# Side-chain substitutions in a minibinder against cysteine desulfurase

The binder covers a patch of β-strands on a cysteine desulfurase from Lactobacillales, together with neighbouring loops and the N-terminus of the target chain. This surface mixes lysines and other polar residues with scattered hydrophobic side chains, and the 84-residue minibinder lays two helices across it.

Target sequence: MAFTQTATLKNSNHVYRVSPTVKGYTLRDNGFVETKAGNFQLIRSLDDLVVGHRGLKLKVSVDKAMKQLKISTTTKDGLQTVQLYGNEKNAYAIEKLEFILEGLVERGVLEEV

Starting design: HNLSPGERAREEARRQREQRRELAISNIQDIIEDTQEIPALQRLIALLERQGASGAALQAARNALRATRKDLRDDIEDLEYNLQ

This is the structural model for those sequences.
Amino acid sequence: MAFTQTATLKNSNHVYRVSPTVKGYTLRDNGFVETKAGNFQLIRSLDDLVVGHRGLKLKVSVDKAMKQLKISTTTKDGLQTVQLYGNEKNAYAIEKLEFILEGLVERGVLEEV
Amino acid sequence: HNLSPGERAREEARRQREQRRELAISNIQDIIEDTQEIPALQRLIALLERQGASGAALQAARNALRATRKDLRDDIEDLEYNLQ
Repeated sequence: MAFTQTATLKNSNHVYRVSPTVKGYTLRDNGFVETKAGNFQLIRSLDDLVVGHRGLKLKVSVDKAMKQLKISTTTKDGLQTVQLYGNEKNAYAIEKLEFILEGLVERGVLEEV
Repeated sequence: HNLSPGERAREEARRQREQRRELAISNIQDIIEDTQEIPALQRLIALLERQGASGAALQAARNALRATRKDLRDDIEDLEYNLQ
């Protein structure tokens, strides 16, 4: 999956871009790790602490120039991409994912388009 | 609360290894996707060329192939680093 200026999960109504004013320290302060190639990655569990049996994860990647991104959701082992939206069993994971992404918007990492 | 300096160092090292493992798995998944996407883009470009297509569609397909190949190279570099 190539980096793009905007990212949308399949069947989601939400479209995101990297904040035009973001800085590297902003990414690091929000849990992004700089990769060897110079990109940034964030991986977060979408588990329900009480009834978490799917083990889904959110992955957000930002390119070196901090202009492009990728957003995906995966299985617990991280090896398979999962379509999160459009499955009622994922309601909690969707709610948690949107809370995390809205938090990134609020903290100046992303913008919702 | 009262971890010694040595205990803190060991806990941090464990946390870093876990993070690198998670990132390596992420690299592998990205490599798999890129490896599937590259031949699909090559077939699209070949089709467009045979049909005499030019301009924006062909350039967009070529740009996508270039970007996907770069992503593959980045993911391989990252995987090698994360497996150290």

All structures and binding outcomes described here are computed, not measured. Each trial mutates the working design, the best binder sequence so far, and is judged against it.

## D74H

Binder D74, on helix 2, rests against target A37 and hydrogen-bonds to target N39. In the D74H variant, predicted binding is far weaker than in the working design. The variant cannot be placed reliably on the target; the ring may be too bulky here.

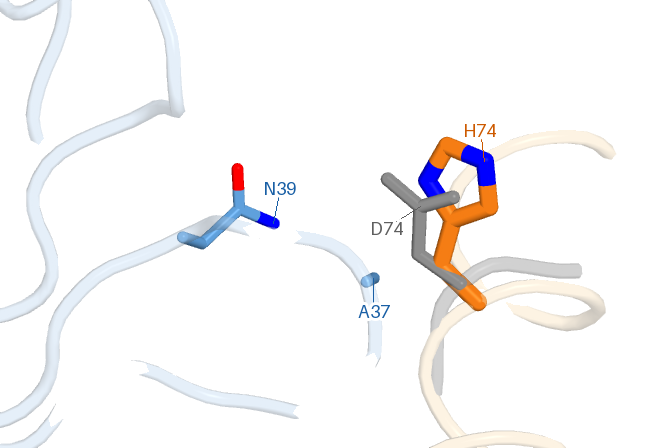
D74H beside target A37 and N39, with the old side chain in gray, the new one in orange and target residues in blue. Here and below, any dashes link polar atoms that lie close in one sampled model; a bond that most other predictions lack is treated as absent in the text.

## D78M

Binder D78, on helix 2, hydrogen-bonds to the backbone of target K36 and A37. Variant D78M is modelled as a severely compromised binder. Its position is uncertain, but methionine presumably cannot replace a carboxylate as a partner for backbone amides.

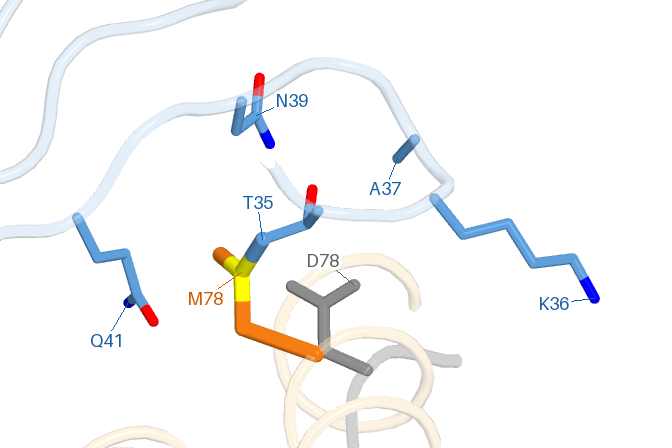
D78M with target T35, K36, A37, N39 and Q41.

## Q19S

Binder Q19, on helix 1, lies against target V33. Relative to the working design, Q19S weakens the predicted association. Serine keeps no lasting contact with the target, probably because it is too short.

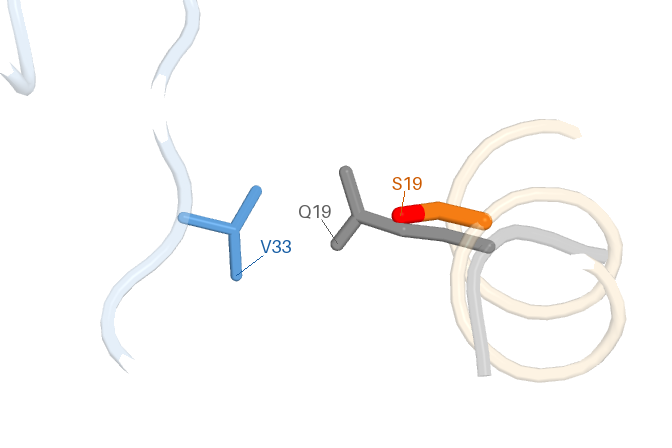
Q19S beside target V33.

## D74V

Valine replaces binder D74, the partner of target A37 and N39. The computed verdict on D74V is inconsequential, and aspartate stays. Valine only grazes both residues. Elsewhere, the binder's S26 gains a backbone hydrogen bond with target K59, while its E22 loses target K57 and its E77 and D78 lose target K36. A compact side chain seems tolerable even without charge.

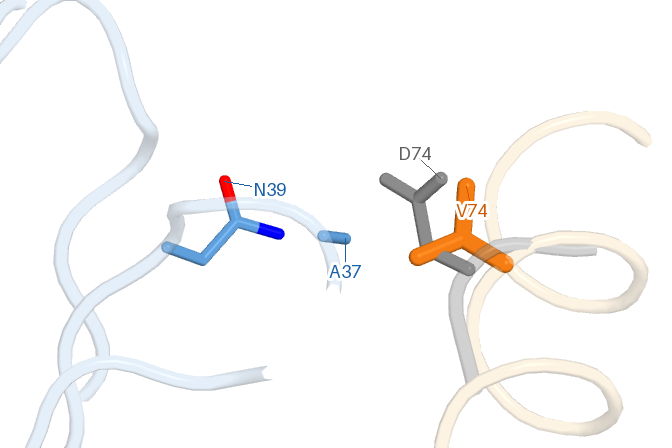
D74V beside target A37 and N39.

## D71N

Binder D71, on helix 2, forms a salt bridge with target K70. In the D71N variant, binding is predicted to be weaker. No dependable bound arrangement emerges, but because asparagine nearly preserves the shape of aspartate, lost charge is the likely cause.

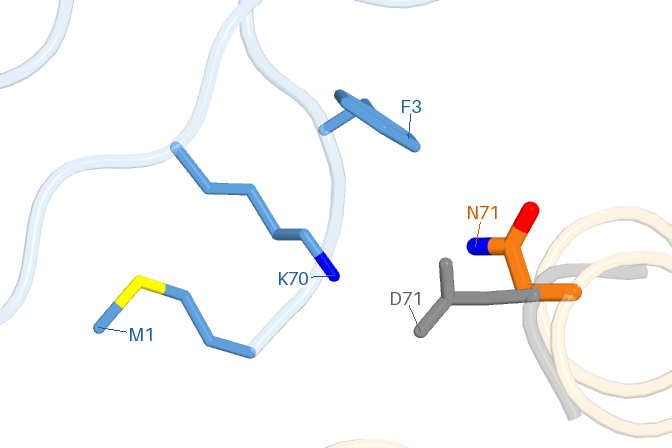
D71N with target M1, F3 and K70.

## D78Y

Tyrosine replaces binder D78, which holds the backbone of target K36 and A37. Variant D78Y behaves computationally as a much poorer binder. Its contacts are unresolved. As with methionine, the target loop appears to miss a short, charged hydrogen-bond acceptor.

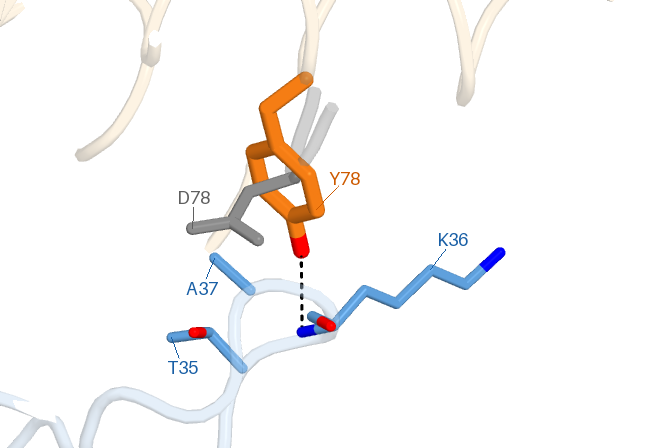
D78Y with target T35, K36 and A37.

## E22R

Binder E22, on helix 1, leans on target I43 and forms a salt bridge with target K57. Relative to the working design, E22R weakens the modelled association. Arginine merely brushes the isoleucine and forfeits the salt bridge; its positive charge may also repel the lysine.

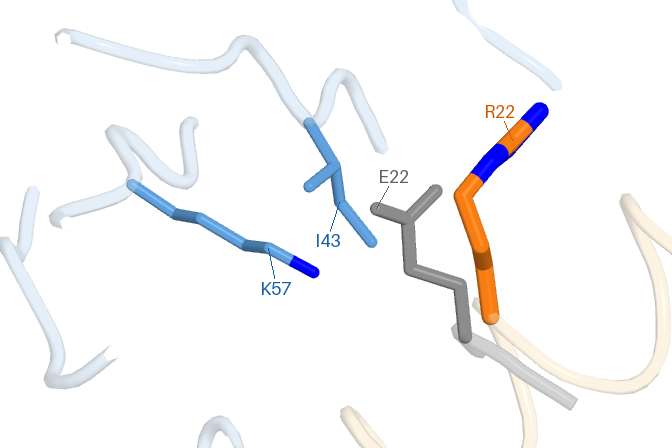
E22R beside target I43 and K57.

## L23N

Binder L23, on helix 1, sits against target Q41. The computed verdict on L23N is strongly detrimental. The complex cannot be modelled with confidence. Asparagine is shorter and costlier to strip of water, so it probably covers this strand less well.

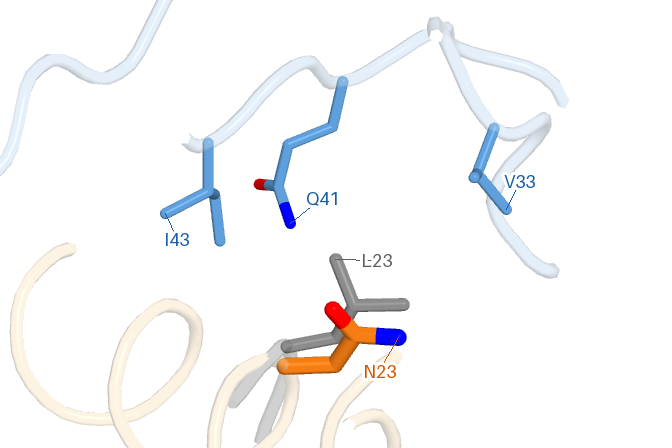
L23N with target V33, Q41 and I43.

## D34T

Binder D34, on helix 1, hydrogen-bonds to the backbone of target M1. In the D34T variant, the expected bond with the target is weaker. Threonine hardly reaches that residue, and new packing between binder L23 and target V33 apparently fails to offset the lost hydrogen bond.

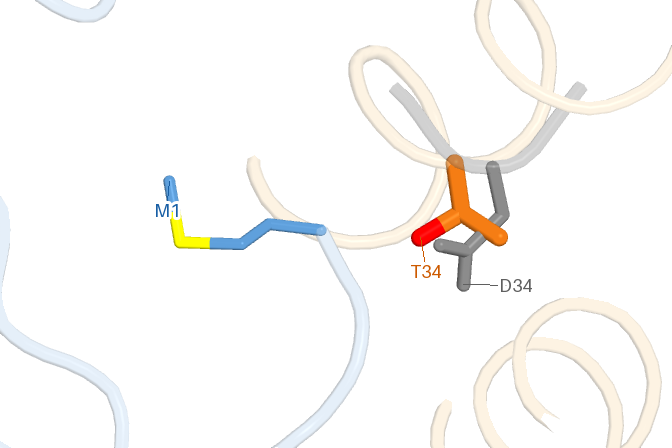
D34T beside target M1.

## I25L

Binder I25, on helix 1, meets the target loop at G78 and L79. Variant I25L is predicted to be equivalent to the working design and is not kept. Leucine leans on target D77 instead, seemingly trading one contact surface for another of similar value.

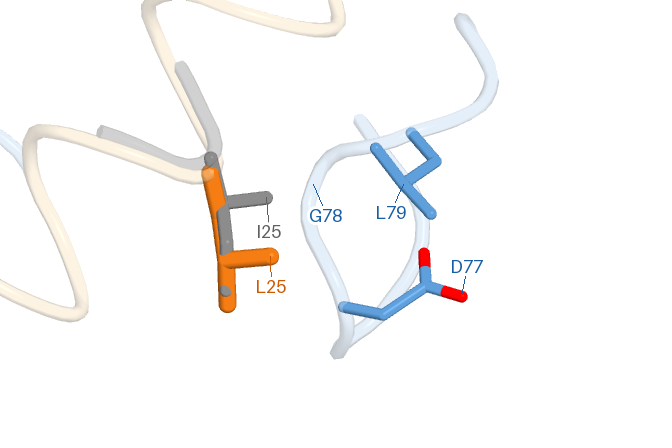
I25L with target D77, G78 and L79.

## D71L

Leucine replaces binder D71, the salt-bridge partner of target K70. Relative to the working design, D71L greatly weakens the predicted association. No trustworthy placement results, though the loss again suggests that this lysine needs an acidic partner here.

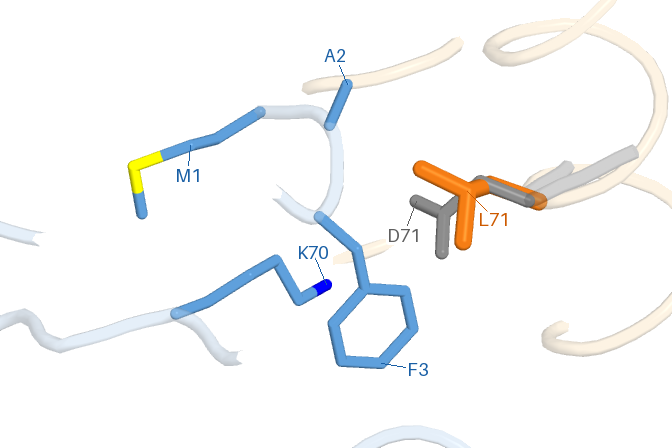
D71L with target M1, A2, F3 and K70.

## I25A

Alanine shortens binder I25, which contacts target G78 and L79. The computed verdict on I25A is beneficial, and the mutation enters the working design. Alanine only skims target D77, G78 and L79, while binder Q29 gains packing against target Q80. A smaller side chain may let the helix settle against the loop, and alanine also favors helical structure.

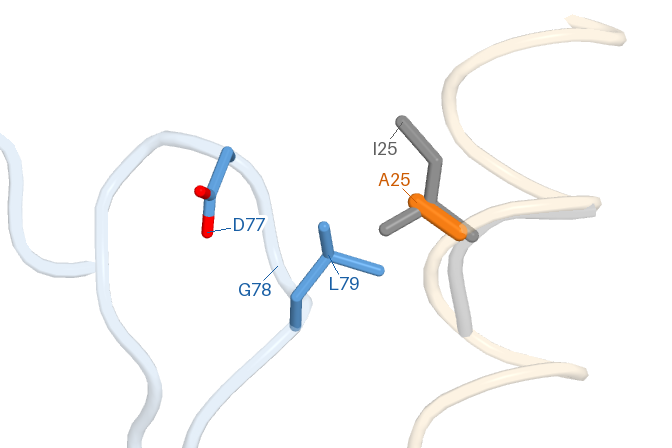
I25A with target D77, G78 and L79.

## I28L

Binder I28, on helix 1, touches target L79. In the I28L variant, predicted binding is about as strong as in the working design, so isoleucine remains. Leucine makes the same contact, although binder Q29 loses target Q80. Either hydrophobic isomer appears adequate.

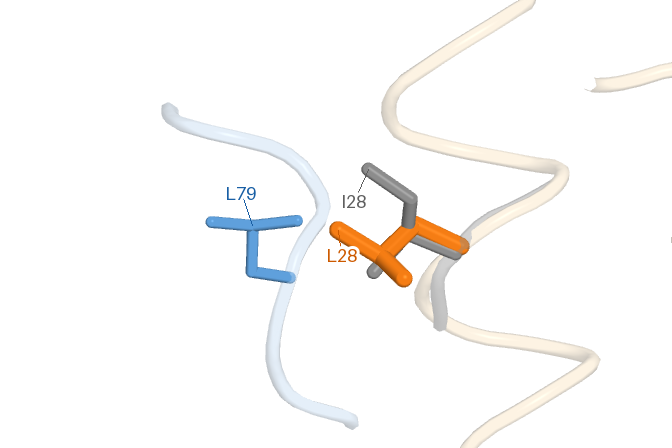
I28L beside target L79.

## Q29L

Binder Q29, on helix 1, hydrogen-bonds to target K59 and lies against target L79, Q80 and T81. Variant Q29L is modelled as an improved binder and is carried forward. Leucine retains only the packing against target L79 and Q80, but binder A25 now rests on target L79 and binder E33 hydrogen-bonds to target T81. A better fit along the loop may outweigh the lost polar contact.

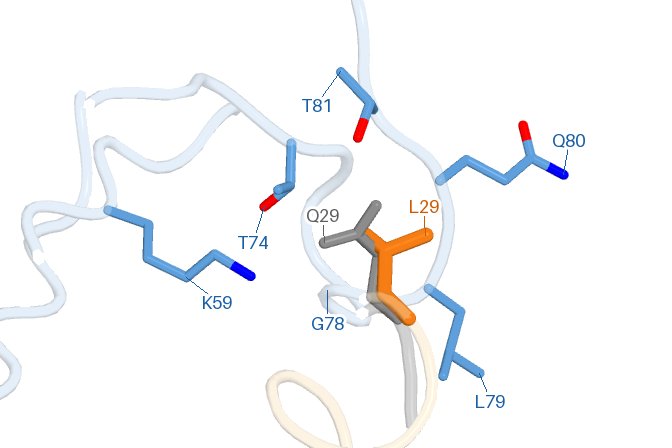
Q29L with target K59, L79, Q80 and T81.

## D74Y

Tyrosine replaces binder D74 next to target A37 and N39. Relative to the working design, D74Y sharply weakens the computed association. The ring touches both residues and reaches target K64, but the hydrogen bond is gone. Since valine also lacks that bond and is tolerated, whereas histidine is not, bulk is the likelier problem.

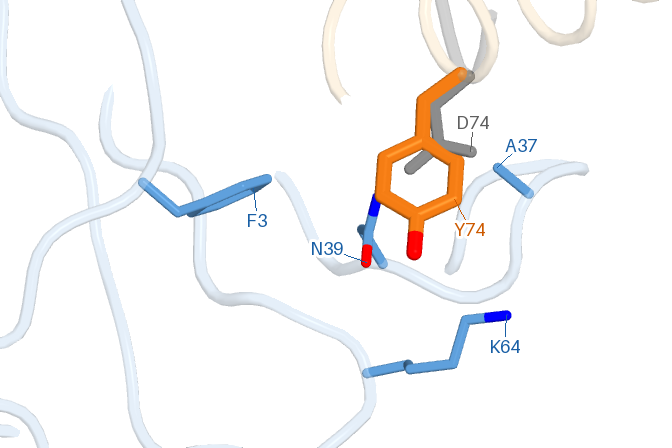
D74Y with target F3, A37, N39 and K64.

## D71I

Isoleucine replaces binder D71, which pairs with target K70. The computed verdict on D71I is detrimental. Isoleucine settles against target F3. Binder D30 gains a salt bridge to target K70 and binder D78 a hydrogen bond to target T35, while binder L23 leaves target Q41. These rearrangements seem unable to replace the charge at position 71.

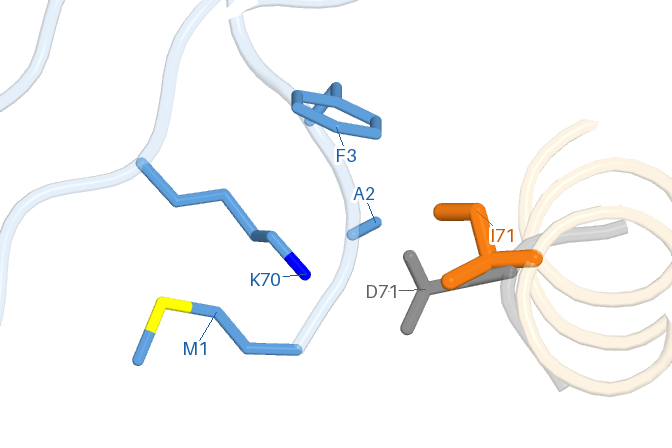
D71I with target M1, A2, F3 and K70.

## D75N

Binder D75, on helix 2, has no persistent target contact. In the D75N variant, predicted binding is stronger, and the mutation joins the working design. Asparagine lightly touches target K70, binder D30 gains a salt bridge to that lysine, and binder S26 loses a hydrogen bond to target Q41. Removing a charge from this acidic face may ease repulsion and let the remaining carboxylates pair better.

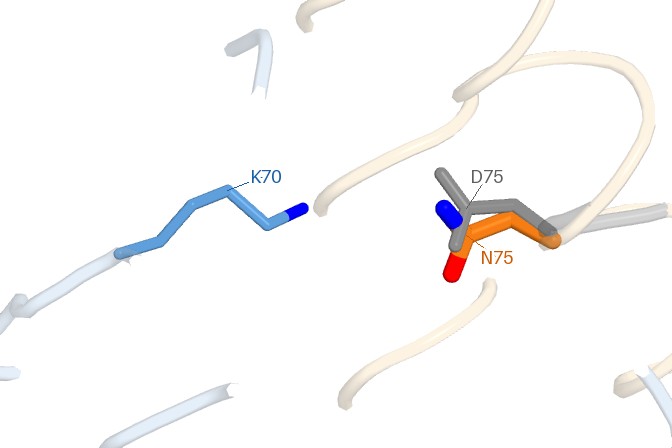
D75N beside target K70.

## L29Q

Binder L29, lying against target L79 and Q80, reverts to glutamine. Variant L29Q is modelled as equivalent to the working design, so leucine stays. Glutamine hydrogen-bonds to target K59 and contacts target L79 and T81, while binder E33 trades its bond to target T81 for packing against target M1. Leucine's earlier advantage is not seen with D75N present, and the contacts do not explain why.

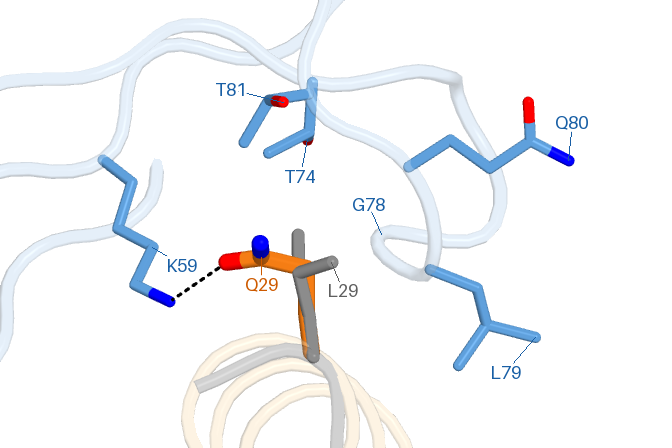
L29Q with target K59, L79, Q80 and T81.

## E77I

Binder E77, on helix 2, lies along target K36 and A37. The computed verdict on E77I is inconsequential, and glutamate is retained. Isoleucine still contacts target K36, and binder D78 gains a hydrogen bond to target T35. This position appears not to require a charge.

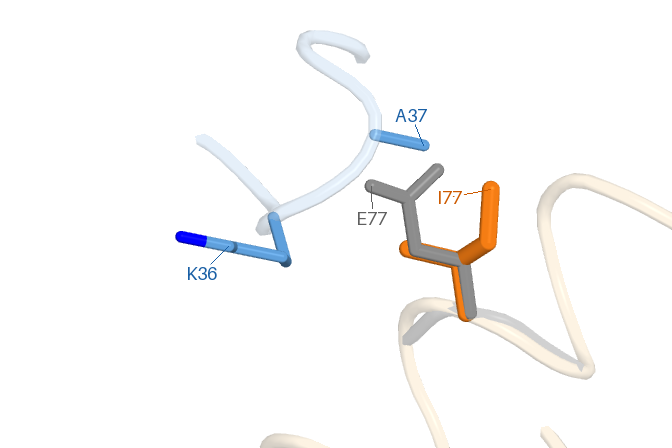
E77I beside target K36 and A37.

## The I25A+Q29L+D75N design

The best design carries I25A+Q29L+D75N. It is predicted to bind far better than the starting design, with a confidently modelled interface.

Final sequence: HNLSPGERAREEARRQREQRRELAASNILDIIEDTQEIPALQRLIALLERQGASGAALQAARNALRATRKDLRDNIEDLEYNLQ

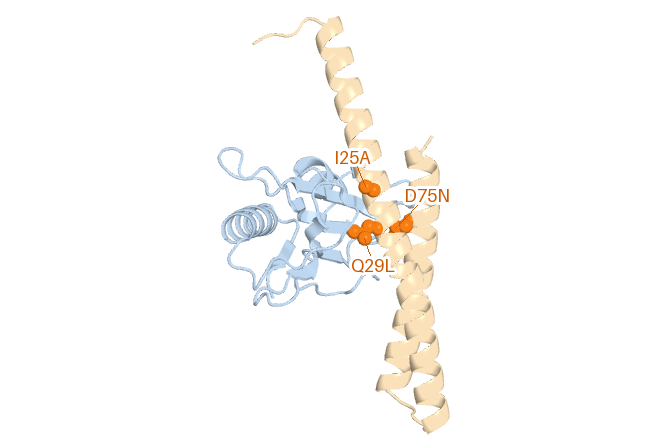
The final complex, with the target in pale blue, the binder in pale orange and the side chains of I25A+Q29L+D75N as orange spheres.

The predictions favor acidic binder residues wherever the target offers a specific partner. On helix 2, D71 pairs with target K70 and D78 holds the backbone of target K36 and A37; every replacement tried at either position is unfavorable. On helix 1, E22 pairs with target K57 and D34 meets the backbone of target M1. Binder S26, D30, E33, E37 and Y81 also contact the target, but their importance is untested.

For packing, the models prefer leucine to asparagine at binder position 23 and glutamine to serine at 19. Facing the target loop around L79, they favor a small residue at 25, accept isoleucine or leucine at 28, and rate leucine at least as well as glutamine at 29. Binder position 74 suits a compact aspartate or valine, 75 does better with a neutral amide than an acid, and 77 accepts glutamate or isoleucine.

The predictions argue against rings at binder position 74, large uncharged residues at 78, a positive charge at 22, and loss of the acid at 71.